# Antibody Fv mutants against Psb28

Target, photosystem II reaction center Psb28 protein from Cyanophora paradoxa: MAKIQFIQGVDEEAIPDVKLSRSQDGANGIAKFYFDKPTVFDVYQGEITGLYLIDEEGELSTRTVYAKFINGKPQSIEASYIMNNREEWERFIRFMERYAKQNDLSFTKAKN

Starting Fv: VH: QITLKESGPTLVKPTQTLTLTCTFSGFSLQTLFVIVSWIRQPPGKALEWLASIDWNDDKYYNPSLKSRLTVTKDTSKNQVVLTMTNMDPVDTATYYCARLGKADRLYWGQGTLVTVSS VL: DIQMTQSPSSLSTSVGDRVTITCRASQDISKYLAWYQQKPGKAPKLLIYDATKLKSGVASRFSGSGSGTDFTFTISSLQPEDVATYFCQQLLILDLTFGQGTKLEIK

The predicted pose of the binder on its target:
């Protein structure tokens, strides 16, 4: 089961927009997450400590997380996840594929 | 807020190559699982899928038309381009670009009529 | 690829009548079916997604049912503005296929 959290133990329900960039040699990559009106803003108990991507292979995390405010009210969260080699890229893609399938975000390729 | 618009010639002579551009806003082709597709509809007939290109630059073509089709993207311009060779009067149709997604994440351009005639 | 067989091809009925249109898929497509309304010269308008779910802003007289291979689209009480062509689309695989359409007219 794939899940995203900003506070460990508290599942985030908003579906992010994720933009990927990869270097030409495949040695580096960055995923930029955009969460519009994430449900973590409704939690009074904890502070946002990072972005946590959790599945059956374990946890991926980043501290590069920024809340954006309009008129003093939190509206969105942006986060950046950096991948430094092909193995990290492939691990991240496996997480995102699991997350997308679970949340009905991806298509099955044709068998032919 | 997501919009797509088709542009290109509205009249093409037989045997010529058609080039259509889909310009969009409100999303990026680098966004995970984004797919942009070309679909056509001859007057009074059913919709027919032509080609798709996804976030990973994978390309998918209707097998019956594959030899005549090329789809490419320019992420910096938010554009997807369709090329169809050897046009014939039977290819007269309204051509749509669309962003495909699961659930209600389906967005269509307004379409452009392309007439193939001498 | 996945063949979509839609029936009837055309239908003429009266305002206030119940309209039923069916689609059959050549293989199990689970819930991954959309229903569209298309008026002449316009792009398709999404009405129903995931076989049964009404798109936001669409009138409640439209509904969908079914799963797997057999799907039904219903207009509970036909209105004059519902004159259009209706068709289904499978959304399981990327090789997109569409029903041939049902042209709906008022007597």
């Amino acid at each position: 089961m794939a899940k995203i959290q900003f506070i460990q133990g508290v599942d985030e329900e908003a579906i992010p927009d994720v933009k990927l960039s990869r270097s030409q040699d495949g040695a580096n990559g960055i995923a930029k997450f955009y969460f519009d009106k994430p449900t973590v803003f409704d939690v009074y108990q904890g502070e946002i400590t990072g972005l946590y991507l959790i599945d059956e292979e374990g946890e991926l995390s980043t501290r590069t997380v920024y809340a954006k405010f309009i008129n003093g009210k939190p509206q969105s969260i942006e986060a950046s996840y950096i991948m430094n080699n092909r193995e990290e890229w492939e691990r991240f893609i496996r997480f995102m594929e699991r997350y997308a399938k679970q949340n009905d975000l991806s298509f099955t390729k044709a068998k032919n | 807020q997501i919009t797509l618009k088709e542009s290109g010639p509205t009249l093409v002579k037989p045997t010529q190559t058609l080039t259509l551009t889909c310009t969009f806003s409100g999303f990026s082709l680098q966004t995970l699982f984004v797919i942009v597709s070309w679909i056509r509809q001859p007057p009074g007939k059913a919709l027919e899928w032509l080609a798709s290109i996804d976030w990973n630059d994978d390309k998918y073509y209707n097998p019956s038309l594959k030899s005549r089709l090329t789809v490419t993207k320019d992420t910096s311009k938010n554009q997807v381009v369709l090329t169809m060779t050897n046009m014939d009067p039977v290819d007269t149709a309204t051509y749509y670009c669309a962003r495909l997604g699961k659930a209600d994440r389906l967005y269509w351009g307004q379409g452009t009529l392309v007439t193939v005639s001498s | 690829d996945i063949q979509m067989t839609q029936s009837p091809s055309s239908l003429s009925t009266s305002v206030g009548d119940r309209v039923t249109i069916t689609c059959r898929a050549s293989q199990d497509i689970s819930k991954y079916l959309a229903w569209y309304q298309q008026k002449p010269g316009k792009a398709p308008k999404l009405l129903i997604y995931d076989a049964t779910k009404l798109k936001s802003g669409v009138a409640s007289r439209f509904s969908g049912s079914g799963s797997g291979t057999d799907f039904t689209f219903t207009i509970s009480s036909l209105q004059p503005e519902d004159v259009a062509t209706y068709f289904c689309q499978q959304l399981l695989i990327l090789d997109l296929t569409f029903g041939q359409g049902t042209k709906l007219e008022i007597k």

Numbering is sequential along each chain, not by an antibody scheme. In the starting model, CDR-H1 pairs with the target's strand backbone at Val18 and Leu20 and rests against its helix at Met96 and Ala100. CDR-H3 and the light chain meet the target loop running from Asp104 through Phe107 to Thr108.

Every structure and effect here comes from computational prediction, with no lab measurement. Each mutant is compared with the template it is built on, the best design so far.

## Heavy-chain T31F/K102R/A103R

With heavy-chain T31F/K102R/A103R in place, predicted binding rises slightly, and this mutant becomes the template. Heavy-chain Phe31 covers target Asp17, Val18, Lys19 and Tyr34, where threonine only grazes the strand. Heavy-chain Arg102 leaves target Asp104, Ser106 and Phe107 for Ile15, while heavy-chain Arg103 adds a salt bridge to target Asp104. The edits' separate contributions are unknown.

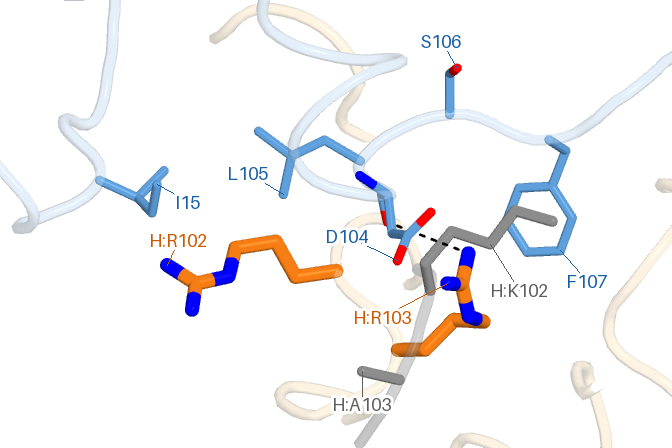
Heavy-chain K102R/A103R, with old side chains gray, new ones orange, and target Ile15 and Asp104 to Phe107 blue. Each close-up shows one of several predicted models, with close polar atoms joined by dashes; the discussion ignores those that don't recur across predictions.

## Light-chain I93E

For the light-chain I93E mutant, predicted affinity falls relative to the template, which is kept. Both side chains only brush target Phe107 and Thr108, so local contacts explain little. Losses elsewhere may matter, including the salt bridge from light-chain Lys31 to target Asp104.

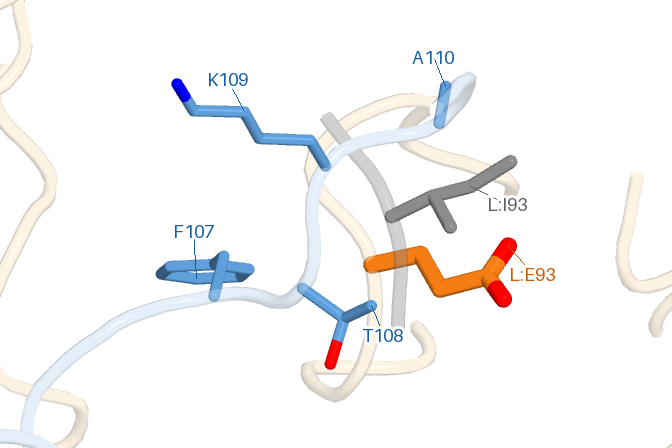
Light-chain I93E beside target Phe107 to Ala110.

## Heavy-chain G101Y with light-chain I93E

When heavy-chain G101Y and light-chain I93E are introduced together, predicted binding is greatly improved, and both are carried forward. Heavy-chain Tyr101 hydrogen-bonds to target Asp17, whereas glycine has no side chain to offer. Light-chain Glu93 now lies against target Ala110. Since I93E alone is unfavorable, the tyrosine probably drives the gain.

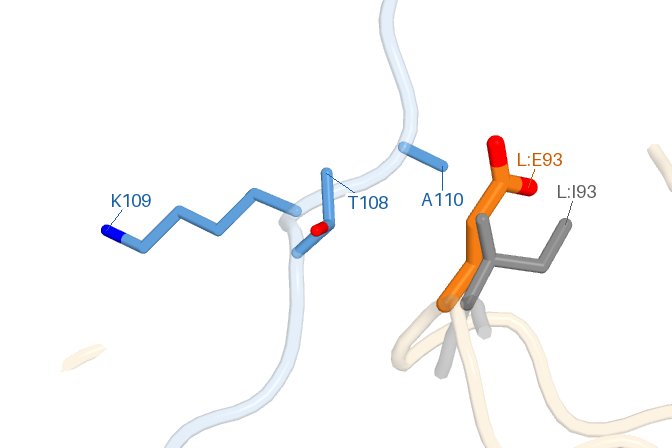
Light-chain I93E beside target Thr108, Lys109 and Ala110.

## Light-chain E93I/D95P

With light-chain E93I/D95P in place, modelled binding stays level, and the template stands. Light-chain Ile93 contacts target Thr108 instead of Ala110, and the proline gives up the aspartate's contact with target Ala110. Touching that alanine therefore seems dispensable.

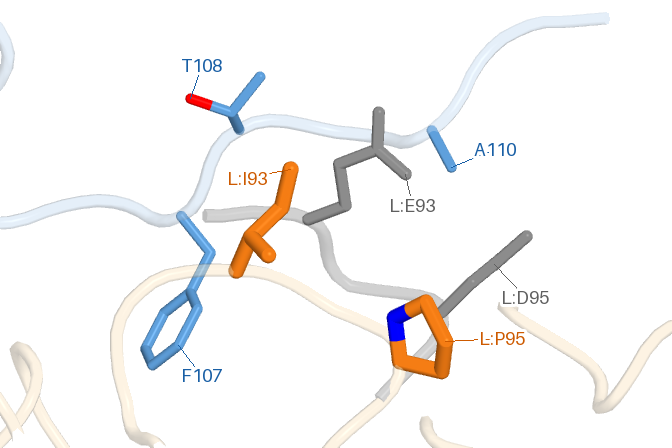
Light-chain E93I/D95P with target Phe107, Thr108 and Ala110.

## Heavy-chain F31V/L32Y with light-chain L91V

For the mutant combining heavy-chain F31V/L32Y with light-chain L91V, predicted affinity falls sharply, and the edits are dropped. Heavy-chain Val31 loses the ring's broad contact with the target strand. Heavy-chain Tyr32 keeps the backbone hydrogen bond to target Val18 but no longer packs against it, and light-chain Val91 scarcely reaches target Phe107. Poorer hydrophobic packing at any of these sites could be responsible.

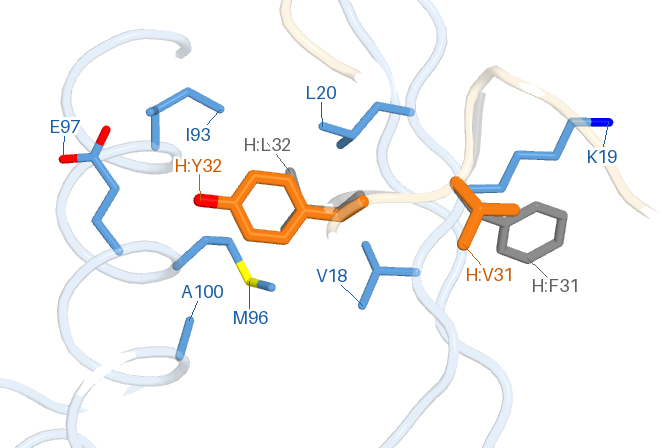
Heavy-chain F31V/L32Y with target residues including Val18, Lys19, Leu20 and Met96.

## Light-chain D95P

When light-chain D95P is introduced alone, predicted binding is slightly improved, giving a new template. The proline loses the aspartate's contact with target Ala110, so direct contacts do not explain the gain; it may stiffen CDR-L3. Comparison with E93I/D95P suggests that light-chain Glu93 is no liability in this background.

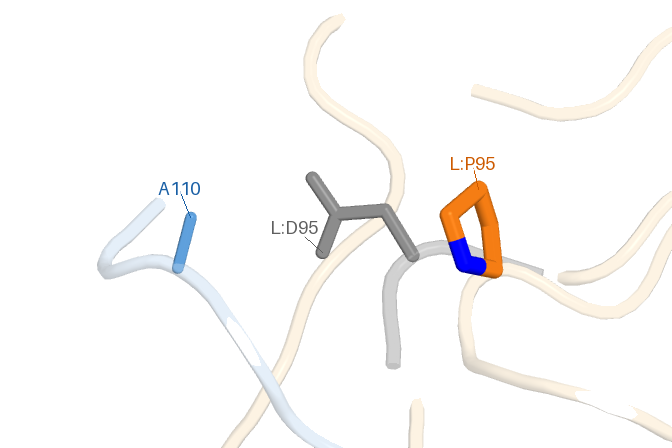
Light-chain D95P near target Ala110.

## Heavy-chain I35S/Y60D/R102K

With heavy-chain I35S/Y60D/R102K in place, computed binding stays level, and the template is kept. Heavy-chain Ser35 loses touch with target Phe107, while heavy-chain Asp60 trades packing against target Thr108 for a salt bridge to Lys109. Heavy-chain Lys102 preserves arginine's bonds to the target's Ile15 and Pro16 backbone and Asp17 carboxylate, suggesting that either cation fits.

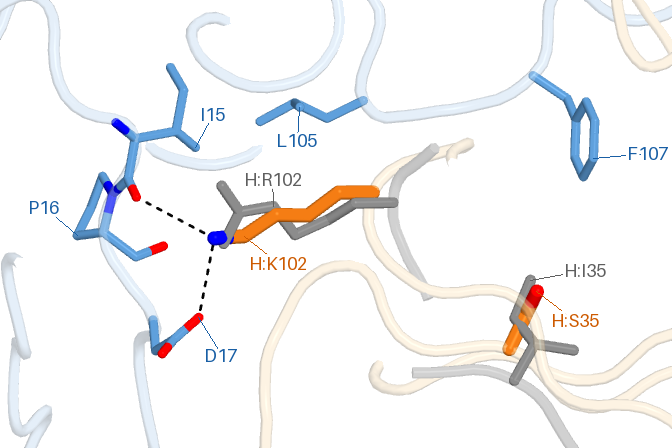
Heavy-chain I35S/R102K with target Ile15 to Asp17, Leu105 and Phe107.

## Heavy-chain F31Q/Y101N/R102Y

For the heavy-chain F31Q/Y101N/R102Y mutant, expected affinity falls far below that of the template, which stays. The complex cannot be modelled reliably, so the new contacts are unknown. All the replaced residues contact target Asp17, and disturbing their packing, hydrogen bonding and charge pairing together is a plausible cause.

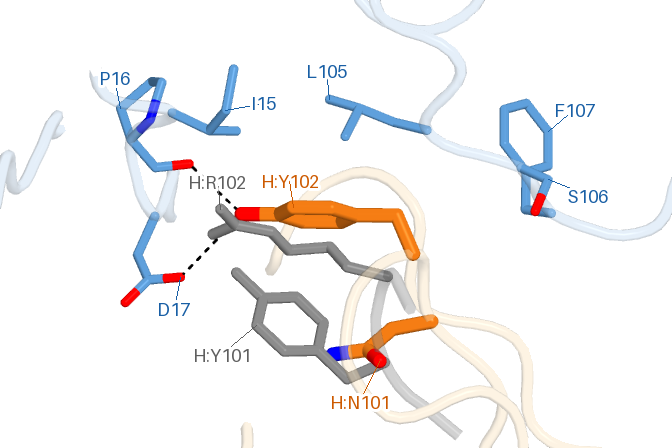
Heavy-chain Y101N/R102Y with target Ile15 to Asp17 and Leu105 to Phe107.

## Heavy-chain F33L/K59N with light-chain L92W

When heavy-chain F33L/K59N and light-chain L92W are introduced, predicted binding is essentially unchanged, and none is retained. Heavy-chain Leu33 holds target Ala100 and Leu105 but loses Met96, and heavy-chain position 59 stays off the target. Light-chain Trp92 gains a backbone hydrogen bond with target Thr108, so small gains and losses may cancel.

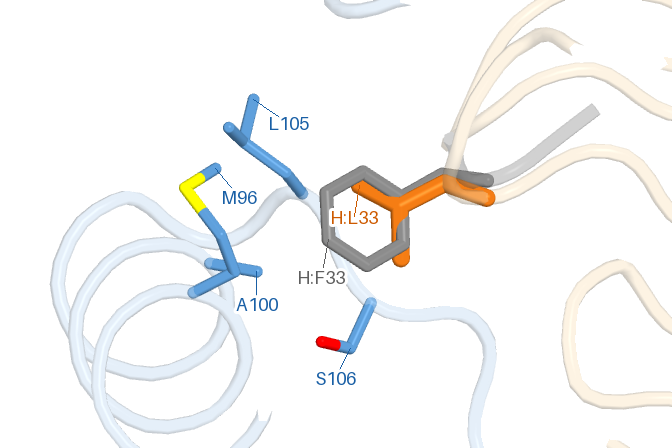
Heavy-chain F33L with target Met96, Ala100, Leu105 and Ser106.

## Heavy-chain I35S

With heavy-chain I35S alone, predicted binding stays level, and the template stands. The small, polar serine gives up isoleucine's packing against target Phe107. Light-chain Leu96 now meets that ring and may compensate.

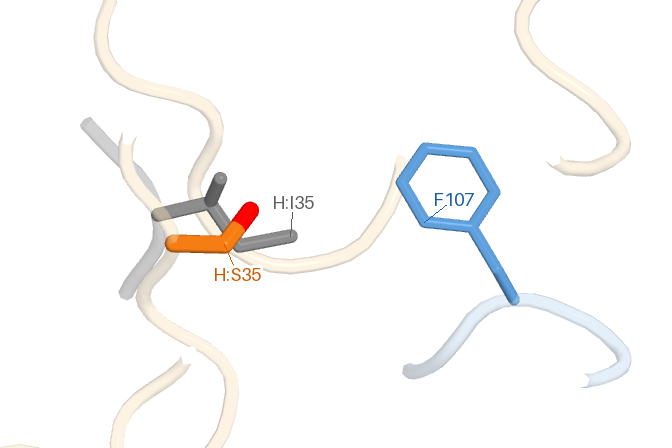
Heavy-chain I35S beside target Phe107.

## Heavy-chain Q30S/F31T/R102K

For the heavy-chain Q30S/F31T/R102K mutant, predicted affinity falls slightly, and the template is kept. Heavy-chain Ser30 retains the bonds to target Leu20 but loses Lys19 and Ser21, and heavy-chain Thr31 only skims the strand. Heavy-chain Lys102 keeps the salt bridge to target Asp17. Thinner strand coverage may be the cost, though the Fv also shifts on the target.

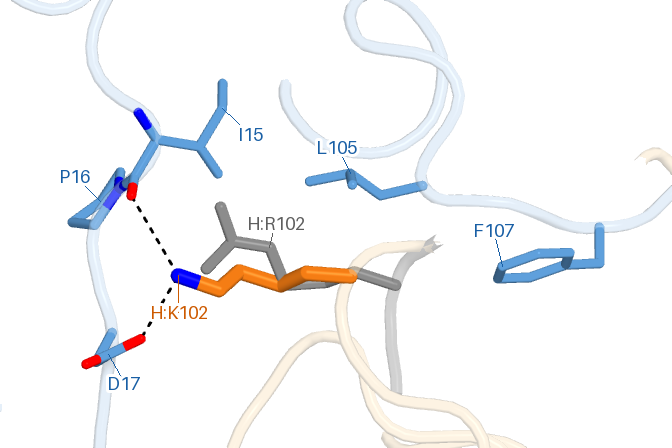
Heavy-chain R102K with target Ile15 to Asp17, Leu105 and Phe107.

## Heavy-chain D58E

When heavy-chain D58E is introduced, modelled binding is essentially unchanged, and the edit is left out. The charge is conserved, and neither acid contacts the target consistently in this comparison.

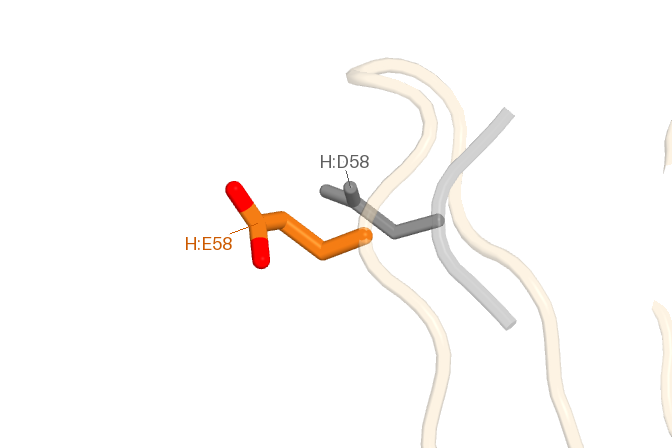
Heavy-chain D58E, with no target residue near enough to draw.

## Heavy-chain Y60L/R102Y

With heavy-chain Y60L/R102Y in place, predicted binding falls steeply, and the template stands. The Fv has no dependable placement from which to read contacts. In the template, heavy-chain Tyr60 rests on target Thr108 and heavy-chain Arg102 pairs with target Asp17. R102Y removes that charge and also appears in F31Q/Y101N/R102Y, making it the likelier cause, though it is not tested alone.

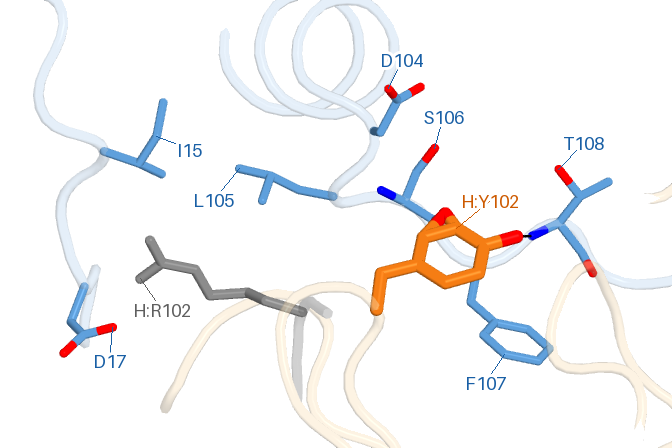
Heavy-chain R102Y with target Ile15, Asp17 and Asp104 to Thr108.

## Heavy-chain Y60D/Y101G

For the heavy-chain Y60D/Y101G mutant, computed affinity falls, and both edits are dropped. Heavy-chain Asp60 again leaves target Thr108 to pair with Lys109, while heavy-chain Gly101 loses the hydrogen bond to target Asp17. Because Y60D is tolerated within I35S/Y60D/R102K, Y101G probably accounts for the decline.

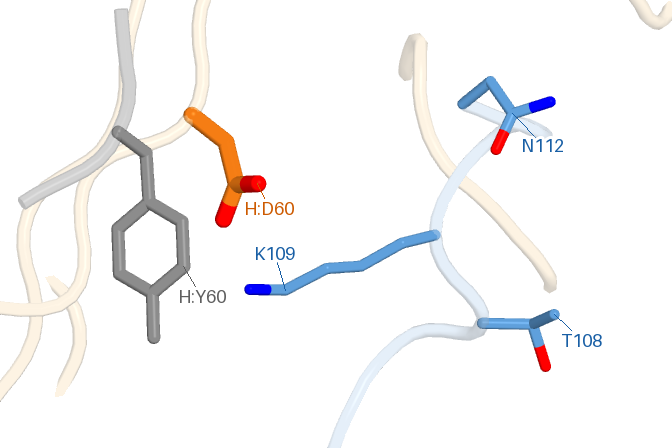
Heavy-chain Y60D with target Thr108, Lys109 and Asn112.

## Light-chain L92F

When light-chain L92F is introduced, predicted binding is essentially unchanged, and the template stays. Leucine and phenylalanine both make only glancing contact with target Ser106 and Phe107, so the ring appears to bury little extra surface.

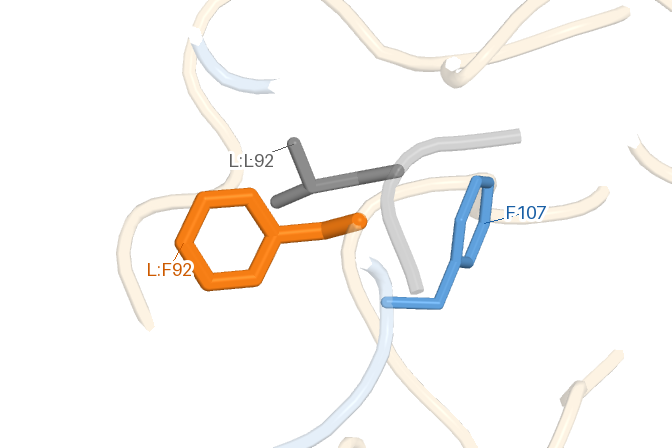
Light-chain L92F near target Phe107.

## Heavy-chain L32I

With heavy-chain L32I in place, expected binding stays level, and leucine is kept. Isoleucine preserves the backbone hydrogen bond to target Val18 and the packing against Val18, Leu20 and Met96. This hydrophobic patch seems to accept either isomer.

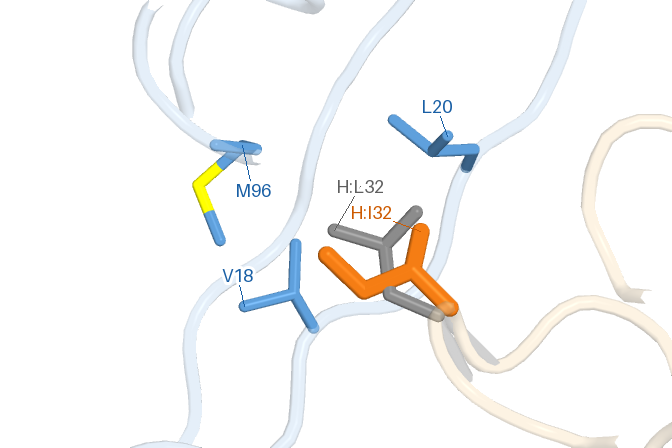
Heavy-chain L32I with target Val18, Leu20 and Met96.

## Heavy-chain K59T

For the heavy-chain K59T mutant, predicted affinity stays level, and the template is retained. Lysine makes no lasting contact, whereas threonine gains a backbone hydrogen bond to target Asn112. That terminal residue may be too mobile for the bond to add much.

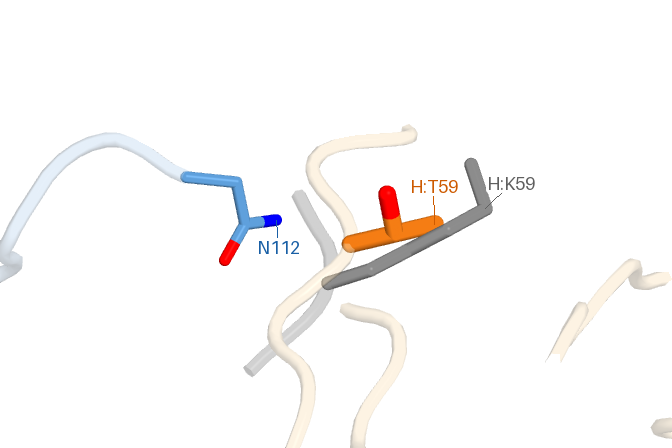
Heavy-chain K59T near target Asn112.

## Heavy-chain T31F/G101Y/K102R/A103R with light-chain I93E/D95P

The best design overall carries these edits. It has a confidently modelled interface and is predicted to bind far better than the starting Fv.

Final Fv: VH: QITLKESGPTLVKPTQTLTLTCTFSGFSLQFLFVIVSWIRQPPGKALEWLASIDWNDDKYYNPSLKSRLTVTKDTSKNQVVLTMTNMDPVDTATYYCARLYRRDRLYWGQGTLVTVSS VL: DIQMTQSPSSLSTSVGDRVTITCRASQDISKYLAWYQQKPGKAPKLLIYDATKLKSGVASRFSGSGSGTDFTFTISSLQPEDVATYFCQQLLELPLTFGQGTKLEIK

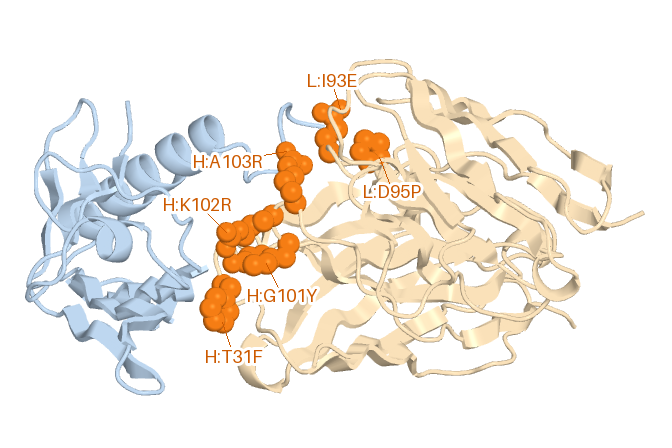
The whole final complex, with the target pale blue, the Fv pale orange, and side chains that differ from the start as orange spheres.

## What Psb28 wants from a binder

The predictions favor a heavy chain that grips the target from Ile15 to Ser21. In CDR-H1, that means backbone pairing through positions 30 and 32, an aromatic ring at 31 over the target strand and Tyr34, and leucine or isoleucine at 32 against target Val18, Leu20 and Met96.

In CDR-H3, they favor tyrosine at 101 and arginine or lysine at 102, both directed at target Asp17, with the tyrosine best supported. Heavy-chain Arg103 pairs with target Asp104, though its own contribution is not isolated. Target Phe107 receives hydrophobic cover, but heavy-chain Ile35 need not supply it.

Heavy-chain positions 58 and 59 and light-chain position 92 tolerate the edits tried. Proline is slightly preferred at light-chain 95, and the effect of glutamate at light-chain 93 appears to depend on background. On the heavy chain, the predictions argue against glycine at 101 and, from combined edits only, against small or polar residues at 31 and tyrosine at 32 or 102.